Researcher: The chemical problem here is a mixed surface. The target is a phage tail assembly chaperone-like domain-containing protein from Sphingomonadaceae. Its site offers greasy patches on helices, a strand and proline-rich loops, with acidic residues scattered among them. A binder has to cover the grease without burying charge badly. The binder is a nanobody, and these are the starting sequences.

Target: MALFFSAATLGFYDDTVHATMPPDVRPITRDAHTAIMDAASSGMMIAANDNGDPIAVPPPPPPADQLARQLRTKRDKLLAASDFTQVPDSPFTAAEREEWRLYRQALRDLPETTLDPSAVAWPNAPA

Starting nanobody: EVQLVESGGGVVQPGGSLRLSCVASRITSPIKFMAWYRQTPGNQRDWLATIDIFGNAVYADSVKGRFTVSRDNAKNTVYLQMNSLRPEDTALYYCRDILKGYWGQGTLVTVSS

Predicted structure:
Amino acid sequence: MALFFSAATLGFYDDTVHATMPPDVRPITRDAHTAIMDAASSGMMIAANDNGDPIAVPPPPPPADQLARQLRTKRDKLLAASDFTQVPDSPFTAAEREEWRLYRQALRDLPETTLDPSAVAWPNAPA
Amino acid sequence: EVQLVESGGGVVQPGGSLRLSCVASRITSPIKFMAWYRQTPGNQRDWLATIDIFGNAVYADSVKGRFTVSRDNAKNTVYLQMNSLRPEDTALYYCRDILKGYWGQGTLVTVSS
């Protein structure tokens, strides 16, 4: 049994399974195949280098506008989940209300203070 | 737990060269895929290159022909050789163990006259 990789299809082939294979296939070791399948299982994409060998690359990042919408959606959910802390007759002390107010303000500020929307620093809710 | 430490950053003139190092420590097996990224303020980290355990590499089009990645498995170190540097190469450079998701702290490269 021998394993092959095609740079043209980015696919793996087994000569005991595939009756035909792309003309550009190159043999690979089982260890190389396992490493690539591990990378794919971790969410990486498979690319070919100039020699036609498989190698792992990260997937393309989401578009910036999609990331900005996701930030605002999660921010809005966290604000809504904390609305109960802002009613005047809640059971919190004045100090506890202030902690929640600062948390909520940090949430409102996130779209303006986040330089990299793929790495948002979410504030921690008060205990 | 893998720890990654980049070094070799600095200030260089346009057209110059610089070699970055990424040392991996506290590993139980060789890192299968190591990647280099860079980041400018206000932008996402951009992938530059990946190198596998056998030394095979692939490069982003923006750096192909100018940057070369290599590794020394005995030292658990990956290198990024950067030639023909341009002002737009100014960035914070990171290495990453892409299977496990660990990042280094970054090393700053400034290309300016």

How far can the answers be trusted?

Modeller: Structures and outcomes alike are computed, not measured; they are plausible, but no experiment has checked them. For the starting design, the model doesn't even settle on a reliable placement against the target.

Researcher: Consider methionine in place of Phe33, in the first binding loop, CDR1. Does it raise, lower or preserve predicted binding?

Modeller: It lowers it, so the starting design stays the parent. The edit swaps an aromatic ring for a flexible, still apolar chain. Neither version has a dependable pose, so no contact explains the drop.

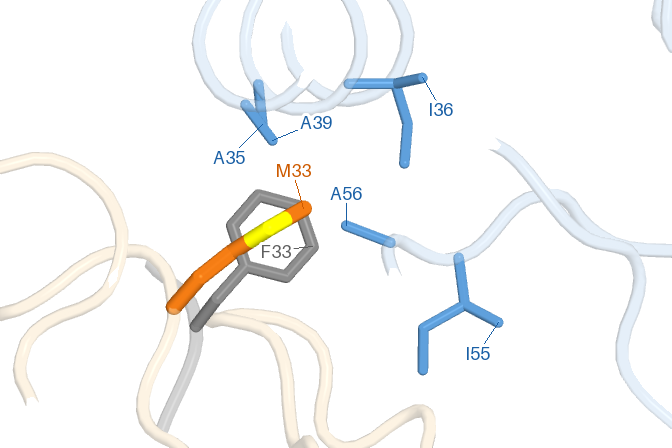
Methionine (orange) in place of the binder's Phe33 (gray), near target residues Ala35, Ile36, Ala39, Ile55 and Ala56 (blue). These views use one predicted model apiece and draw its polar contacts as dashes; the text goes by what most predictions agree on, which may be fewer bonds.

Researcher: Summarise the binding consequence of methionine in place of Asp52, in the second loop, CDR2.

Modeller: Reduced binding, by the model's estimate, and the parent is unchanged. A negative charge gives way to a long apolar chain, but without a trustworthy pose before or after, the reason stays open.

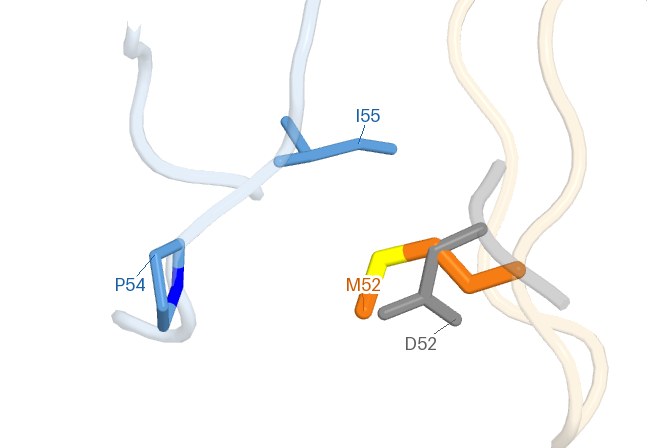
Methionine in place of the binder's Asp52, with target residues Pro54 and Ile55.

Researcher: What happens to binding if we go with threonine in place of Val58, also in CDR2?

Modeller: It is predicted to get weaker, and the edit is not kept. Threonine is close to valine in size but adds a hydroxyl. Again there is no reliable contact to blame.

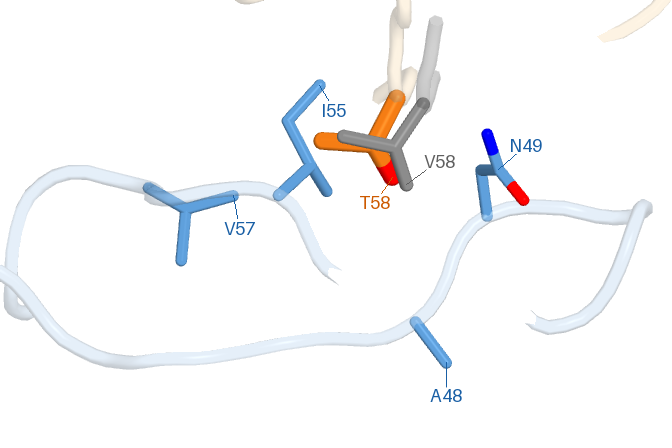
Threonine in place of the binder's Val58, with target residues Ala48, Asn49, Ile55 and Val57.

Researcher: True or false: isoleucine in place of Phe33 strengthens binding.

Modeller: False; predicted binding gets weaker, and the parent stays. Like methionine, isoleucine keeps the position apolar but loses the ring. That hints that the ring matters, though no settled pose shows how.

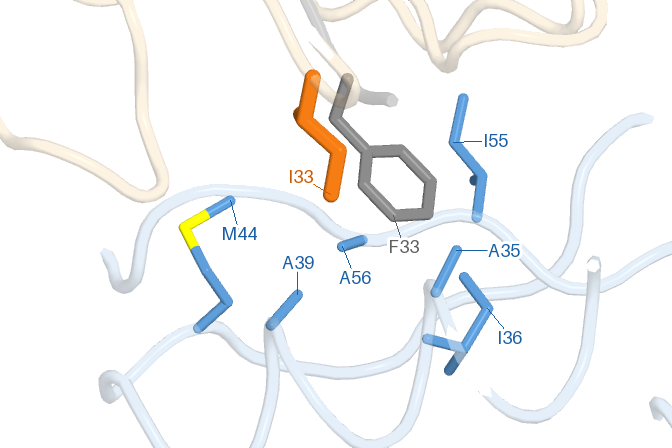
Isoleucine in place of the binder's Phe33, with target residues Ala35, Ile36, Ala39, Met44, Ile55 and Ala56.

Researcher: What does a paired edit in the third loop, CDR3, do to binding: alanine in place of Ile98 and glutamine in place of Leu99?

Modeller: It strengthens predicted binding greatly, and the pair becomes the new parent. The model now finds a pose: Ala98 sits against the target's Met44 and Pro58, and Gln99 lies along its Ala39 and Met44. A smaller residue and a more polar one may suit this spot, but the pair can't say which edit matters more.

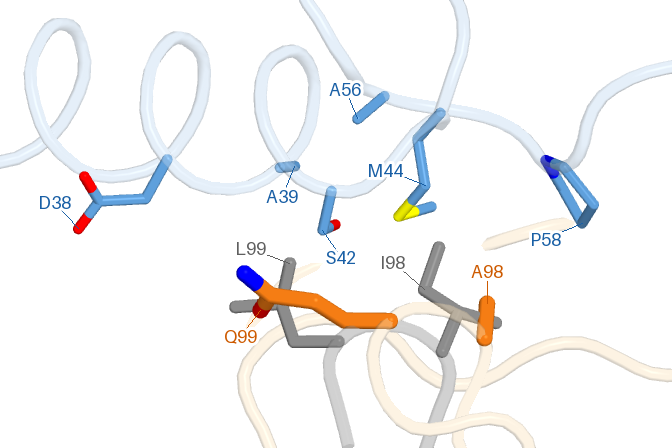
Alanine in place of Ile98 and glutamine in place of Leu99 on the binder, with target residues Asp38, Ala39, Ser42, Met44, Ala56 and Pro58.

Researcher: Does leucine in place of Phe54, in CDR2, represent an improvement?

Modeller: No, a predicted regression, so the parent holds. Phe54 rests on the target's Asp31 and Ala32; Leu54 makes no lasting contact, and Ala98 also loses Pro58. Leucine is apolar too, so the missing aromatic ring is the likely reason.

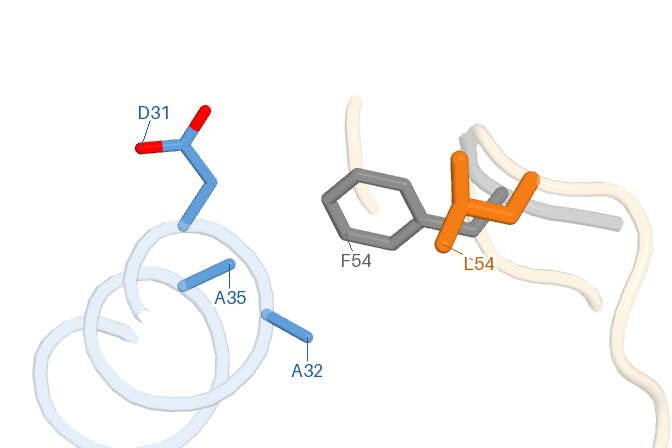
Leucine in place of the binder's Phe54, with target residues Asp31, Ala32 and Ala35.

Researcher: Consider two edits together: threonine in place of Val58 and tyrosine in place of Arg96, in CDR3. Do they raise, lower or preserve binding?

Modeller: They lower it sharply in the model, and the parent is kept. In the parent, Val58 packs against the target's Ile55, while Arg96 only grazes Pro58. The variant has no dependable pose. Losing an apolar partner for Ile55 may contribute, but the two edits can't be separated here.

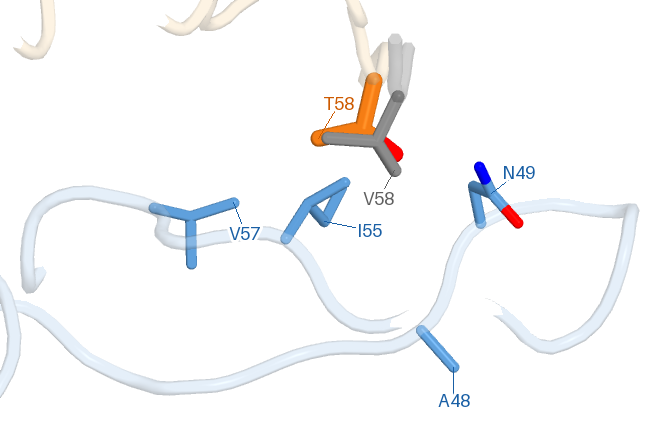
Threonine in place of the binder's Val58, with target residues Ala48, Asn49, Ile55 and Val57.

Researcher: Summarise the binding consequence of arginine in place of Phe33.

Modeller: Much reduced binding, as predicted, with no change of parent. Phe33 fills a greasy patch made by the target's Ala35, Ile36, Ala39, Met44 and Ala56. With Arg33 the pose is lost, probably because a positive charge is poorly suited to apolar surroundings.

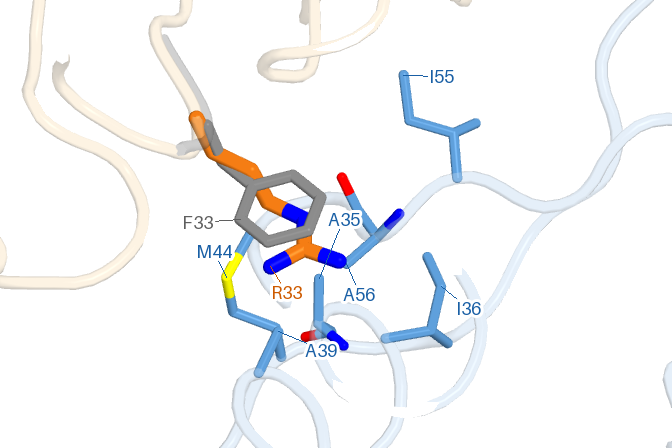
Arginine in place of the binder's Phe33, laid onto the earlier design's pose, with target residues Ala35, Ile36, Ala39, Met44, Ile55 and Ala56.

Researcher: What happens to binding if we go with glutamate in place of Ala98?

Modeller: It gets far weaker in the prediction, and the parent remains. Ala98 nestles against the target's Met44 and Pro58. Glutamate is bigger and negatively charged, a likely mismatch for those two apolar neighbours, and no reliable pose survives.

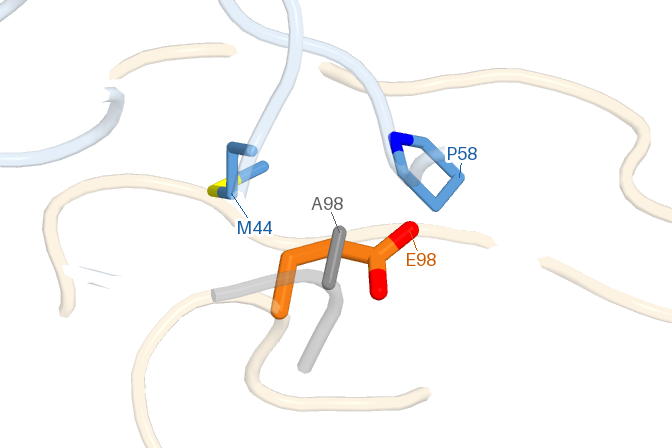
Glutamate in place of the binder's Ala98, with target residues Met44 and Pro58.

Researcher: True or false: valine in place of Thr50, in CDR2, together with asparagine in place of Gln99 strengthens binding.

Modeller: False; predicted binding is far weaker, and neither edit is carried forward. The parent's Thr50 touches the target's Ile55, and Gln99 reaches Ala39 and Met44. Asparagine is shorter than glutamine, which may cost reach, but the pose is lost and the pair leaves the blame unassigned.

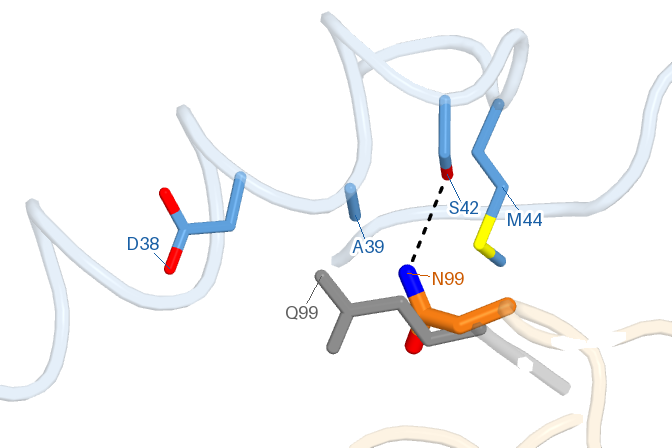
Asparagine in place of the binder's Gln99, with target residues Asp38, Ala39, Ser42 and Met44.

Researcher: What does threonine in place of Asn56, in CDR2, do to binding?

Modeller: It strengthens it in the model, and Thr56 joins the parent. Asn56 has only loose contact with the target's Asn49, Asp53, Pro54 and Ile55; Thr56 packs properly on Ile55, perhaps because its methyl group suits an apolar partner. Elsewhere, the backbone of Ala57 gains a hydrogen bond to Asn49, Lys64 settles on Asp50 and Gln99 hydrogen-bonds to Asp38, while Ala98 loses Met44.

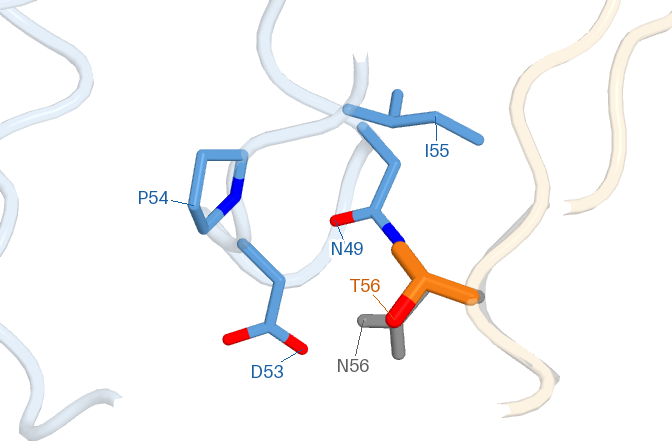
Threonine in place of the binder's Asn56, with target residues Asn49, Asp53, Pro54 and Ile55.

Researcher: Does leucine at two CDR2 positions, in place of Thr50 and of Ile51, represent an improvement?

Modeller: No, a large predicted regression, and the parent stands. Thr50 packs on the target's Ile55 and Ile51 just brushes it. The double variant has no reliable pose. Leucine is bulkier than threonine, so crowding is possible, but the contacts can't confirm it or separate the edits.

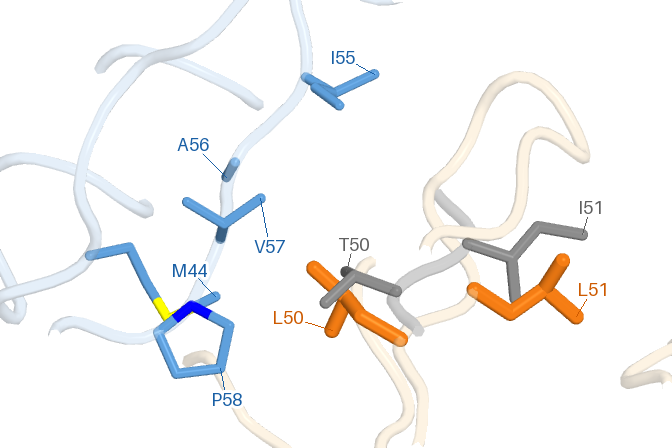
Leucine in place of the binder's Thr50 and Ile51, with target residues Met44, Ile55, Ala56, Val57 and Pro58.

Researcher: Consider threonine in place of Phe33 with asparagine in place of Arg96. Does the pair raise, lower or preserve binding?

Modeller: It lowers it strongly, the model predicts, and the parent is retained. Phe33 now also touches the target's Ile55, besides its earlier helix and strand partners; Arg96 still only skims Pro58. Threonine is too small to replace the ring's apolar surface, a plausible cause, though the asparagine edit may share it.

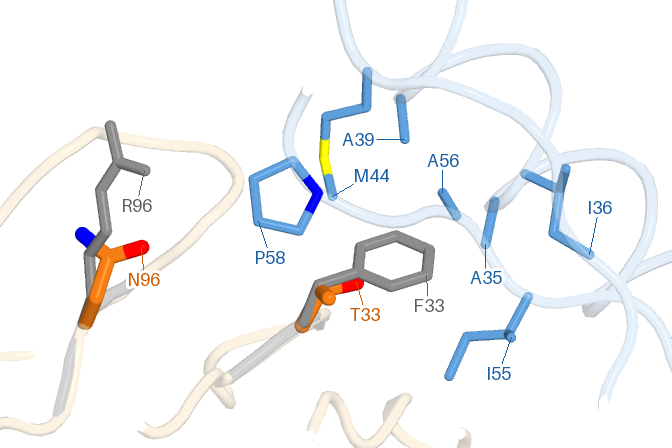
Threonine in place of Phe33 and asparagine in place of Arg96 on the binder, laid onto the earlier design's pose, with target residues Ala35, Ile36, Ala39, Met44, Ile55, Ala56 and Pro58.

Researcher: Summarise the binding consequence of asparagine in place of Ala57, in CDR2.

Modeller: Enhanced binding, by prediction, and Asn57 enters the parent. The backbone hydrogen bond from position 57 to the target's Asn49 is there before and after, so it doesn't explain the gain. What changes is nearby: Tyr37, in the framework, now packs on Pro58, and Ala98 regains Met44. How the new side chain brings this about is unclear.

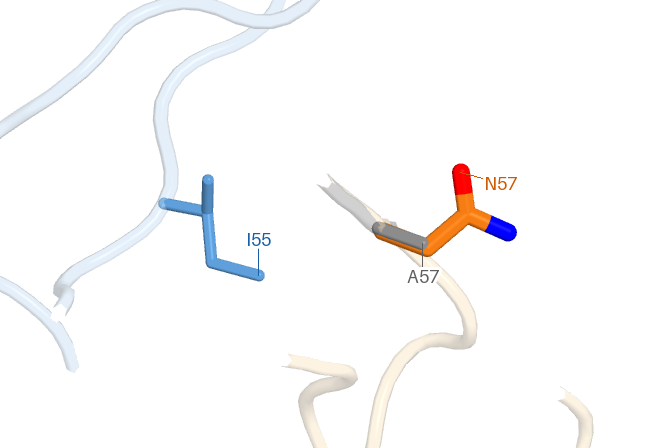
Asparagine in place of the binder's Ala57, with target residue Ile55.

Researcher: What happens to binding if we go with asparagine in place of Asp52 and glutamate in place of Ala98?

Modeller: It becomes far weaker in the model, and the parent is untouched. Asp52 lies against the target's Ile55, and Ala98 against Met44 and Pro58. No dependable pose remains. Glutamate at 98 also fails alone in the earlier step, so it is a likely contributor; the asparagine's share is unknown.

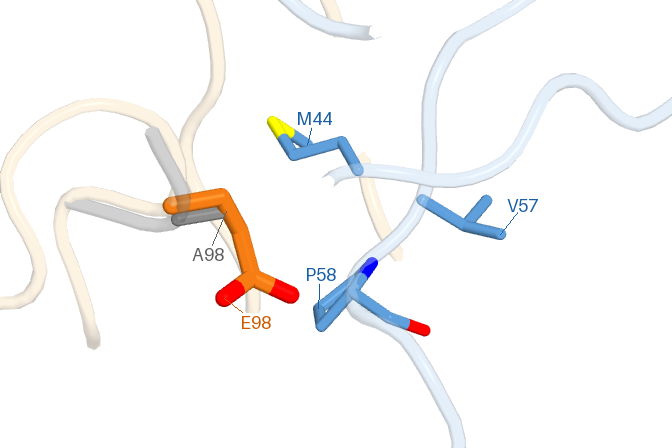
Glutamate in place of the binder's Ala98, laid onto the earlier design's pose, with target residues Met44, Val57 and Pro58.

Researcher: True or false: asparagine in place of Thr56 plus leucine in place of Gln99 strengthens binding.

Modeller: False; predicted binding drops a long way, and the parent stays. Asn56 returns to loose contact, and Leu99 keeps Ala39 but loses Met44 and the hydrogen bond to Asp38, which an apolar side chain can't make. Phe33 also loses Met44 and Ile55, and Asp52 loses Ile55. A new salt bridge from Lys32 to Asp38 and packing of Trp47 on Val57 don't make up for it.

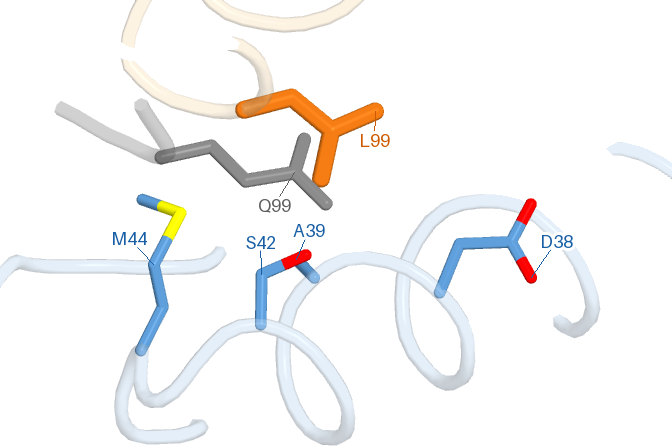
Leucine in place of the binder's Gln99, with target residues Asp38, Ala39, Ser42 and Met44.

Researcher: What does glutamate in place of Ala35, in CDR1, do to binding?

Modeller: It weakens it severely in the prediction, so the parent is kept. Ala35 makes only slight contact with the target's Pro58, and Glu35 does little more, grazing Met44 as well. But the whole pose shifts: Phe33 loses Ile55, Tyr37 loses Pro58 and Gln44 loses Pro61. A larger, charged side chain probably fits badly in this tight, apolar area.

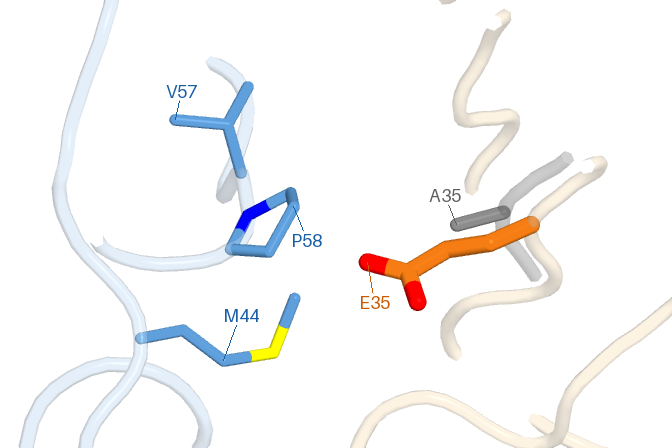
Glutamate in place of the binder's Ala35, with target residues Met44, Val57 and Pro58.

Researcher: Does aspartate in place of Phe54 represent an improvement?

Modeller: No, a steep predicted regression, and the edit is dropped. Phe54 packs on the target's Asp31, Ala32 and Ala35; Asp54 holds none of them. It lacks the ring and brings a negative charge near Asp31, which likely repels it. Asp52 also loses Ile55 and Ala98 loses Pro58, while Trp47 gains Val57.

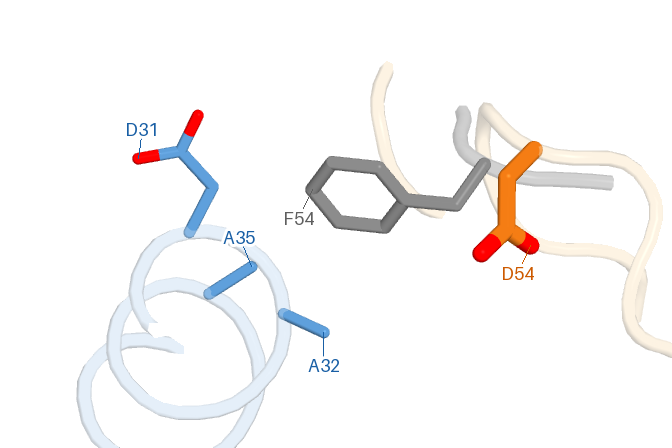
Aspartate in place of the binder's Phe54, with target residues Asp31, Ala32 and Ala35.

Researcher: Which design stands as the best overall?

Modeller: The parent carrying Thr56, Asn57, Ala98 and Gln99. It is predicted to be far better than the starting design, with moderate confidence in its interface.

Best design: EVQLVESGGGVVQPGGSLRLSCVASRITSPIKFMAWYRQTPGNQRDWLATIDIFGTNVYADSVKGRFTVSRDNAKNTVYLQMNSLRPEDTALYYCRDAQKGYWGQGTLVTVSS

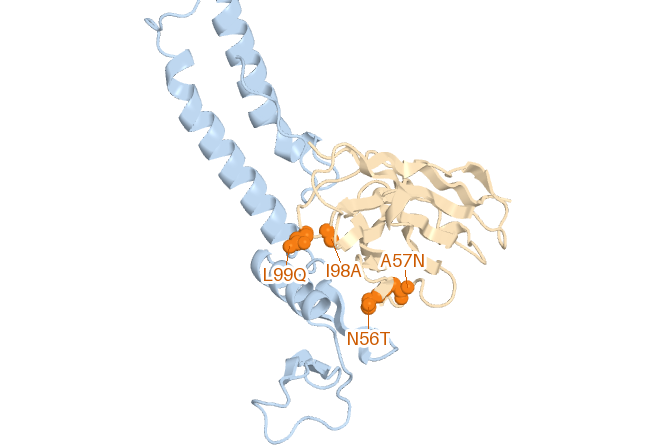
The whole complex, with the target pale blue, the binder pale orange and the side chains that differ from the start as orange spheres.

Researcher: So what does this target want from a binder?

Modeller: The predictions favor aromatic rings at two places. Phe33 fills the patch between the target's helix and strand, and every replacement tried there does worse, though threonine comes with a second edit. Phe54 covers Asp31, Ala32 and Ala35, and neither leucine nor aspartate replaces it.

Around Ile55, they favor a compact CDR2 surface: Thr50, Asp52, Thr56 and Val58 all pack on it. Threonine at 56 is supported by a single edit. Valine at 58 is preferred to threonine, while the evidence at 50 comes only from paired edits. Asn57 helps for reasons the contacts leave open.

In CDR3, a small, uncharged Ala98 suits Met44 and Pro58, and Gln99 can both touch Ala39 and Met44 and hydrogen-bond to Asp38, though its value is never tested alone. At the edge, Lys64 forms a salt bridge with Asp50, a sensible match of charges, but no edit tests it.

What to avoid is charge pushed into the apolar parts: arginine at 33, or glutamate at 35 or 98. Added grease is no cure-all either, as leucine at 54 shows.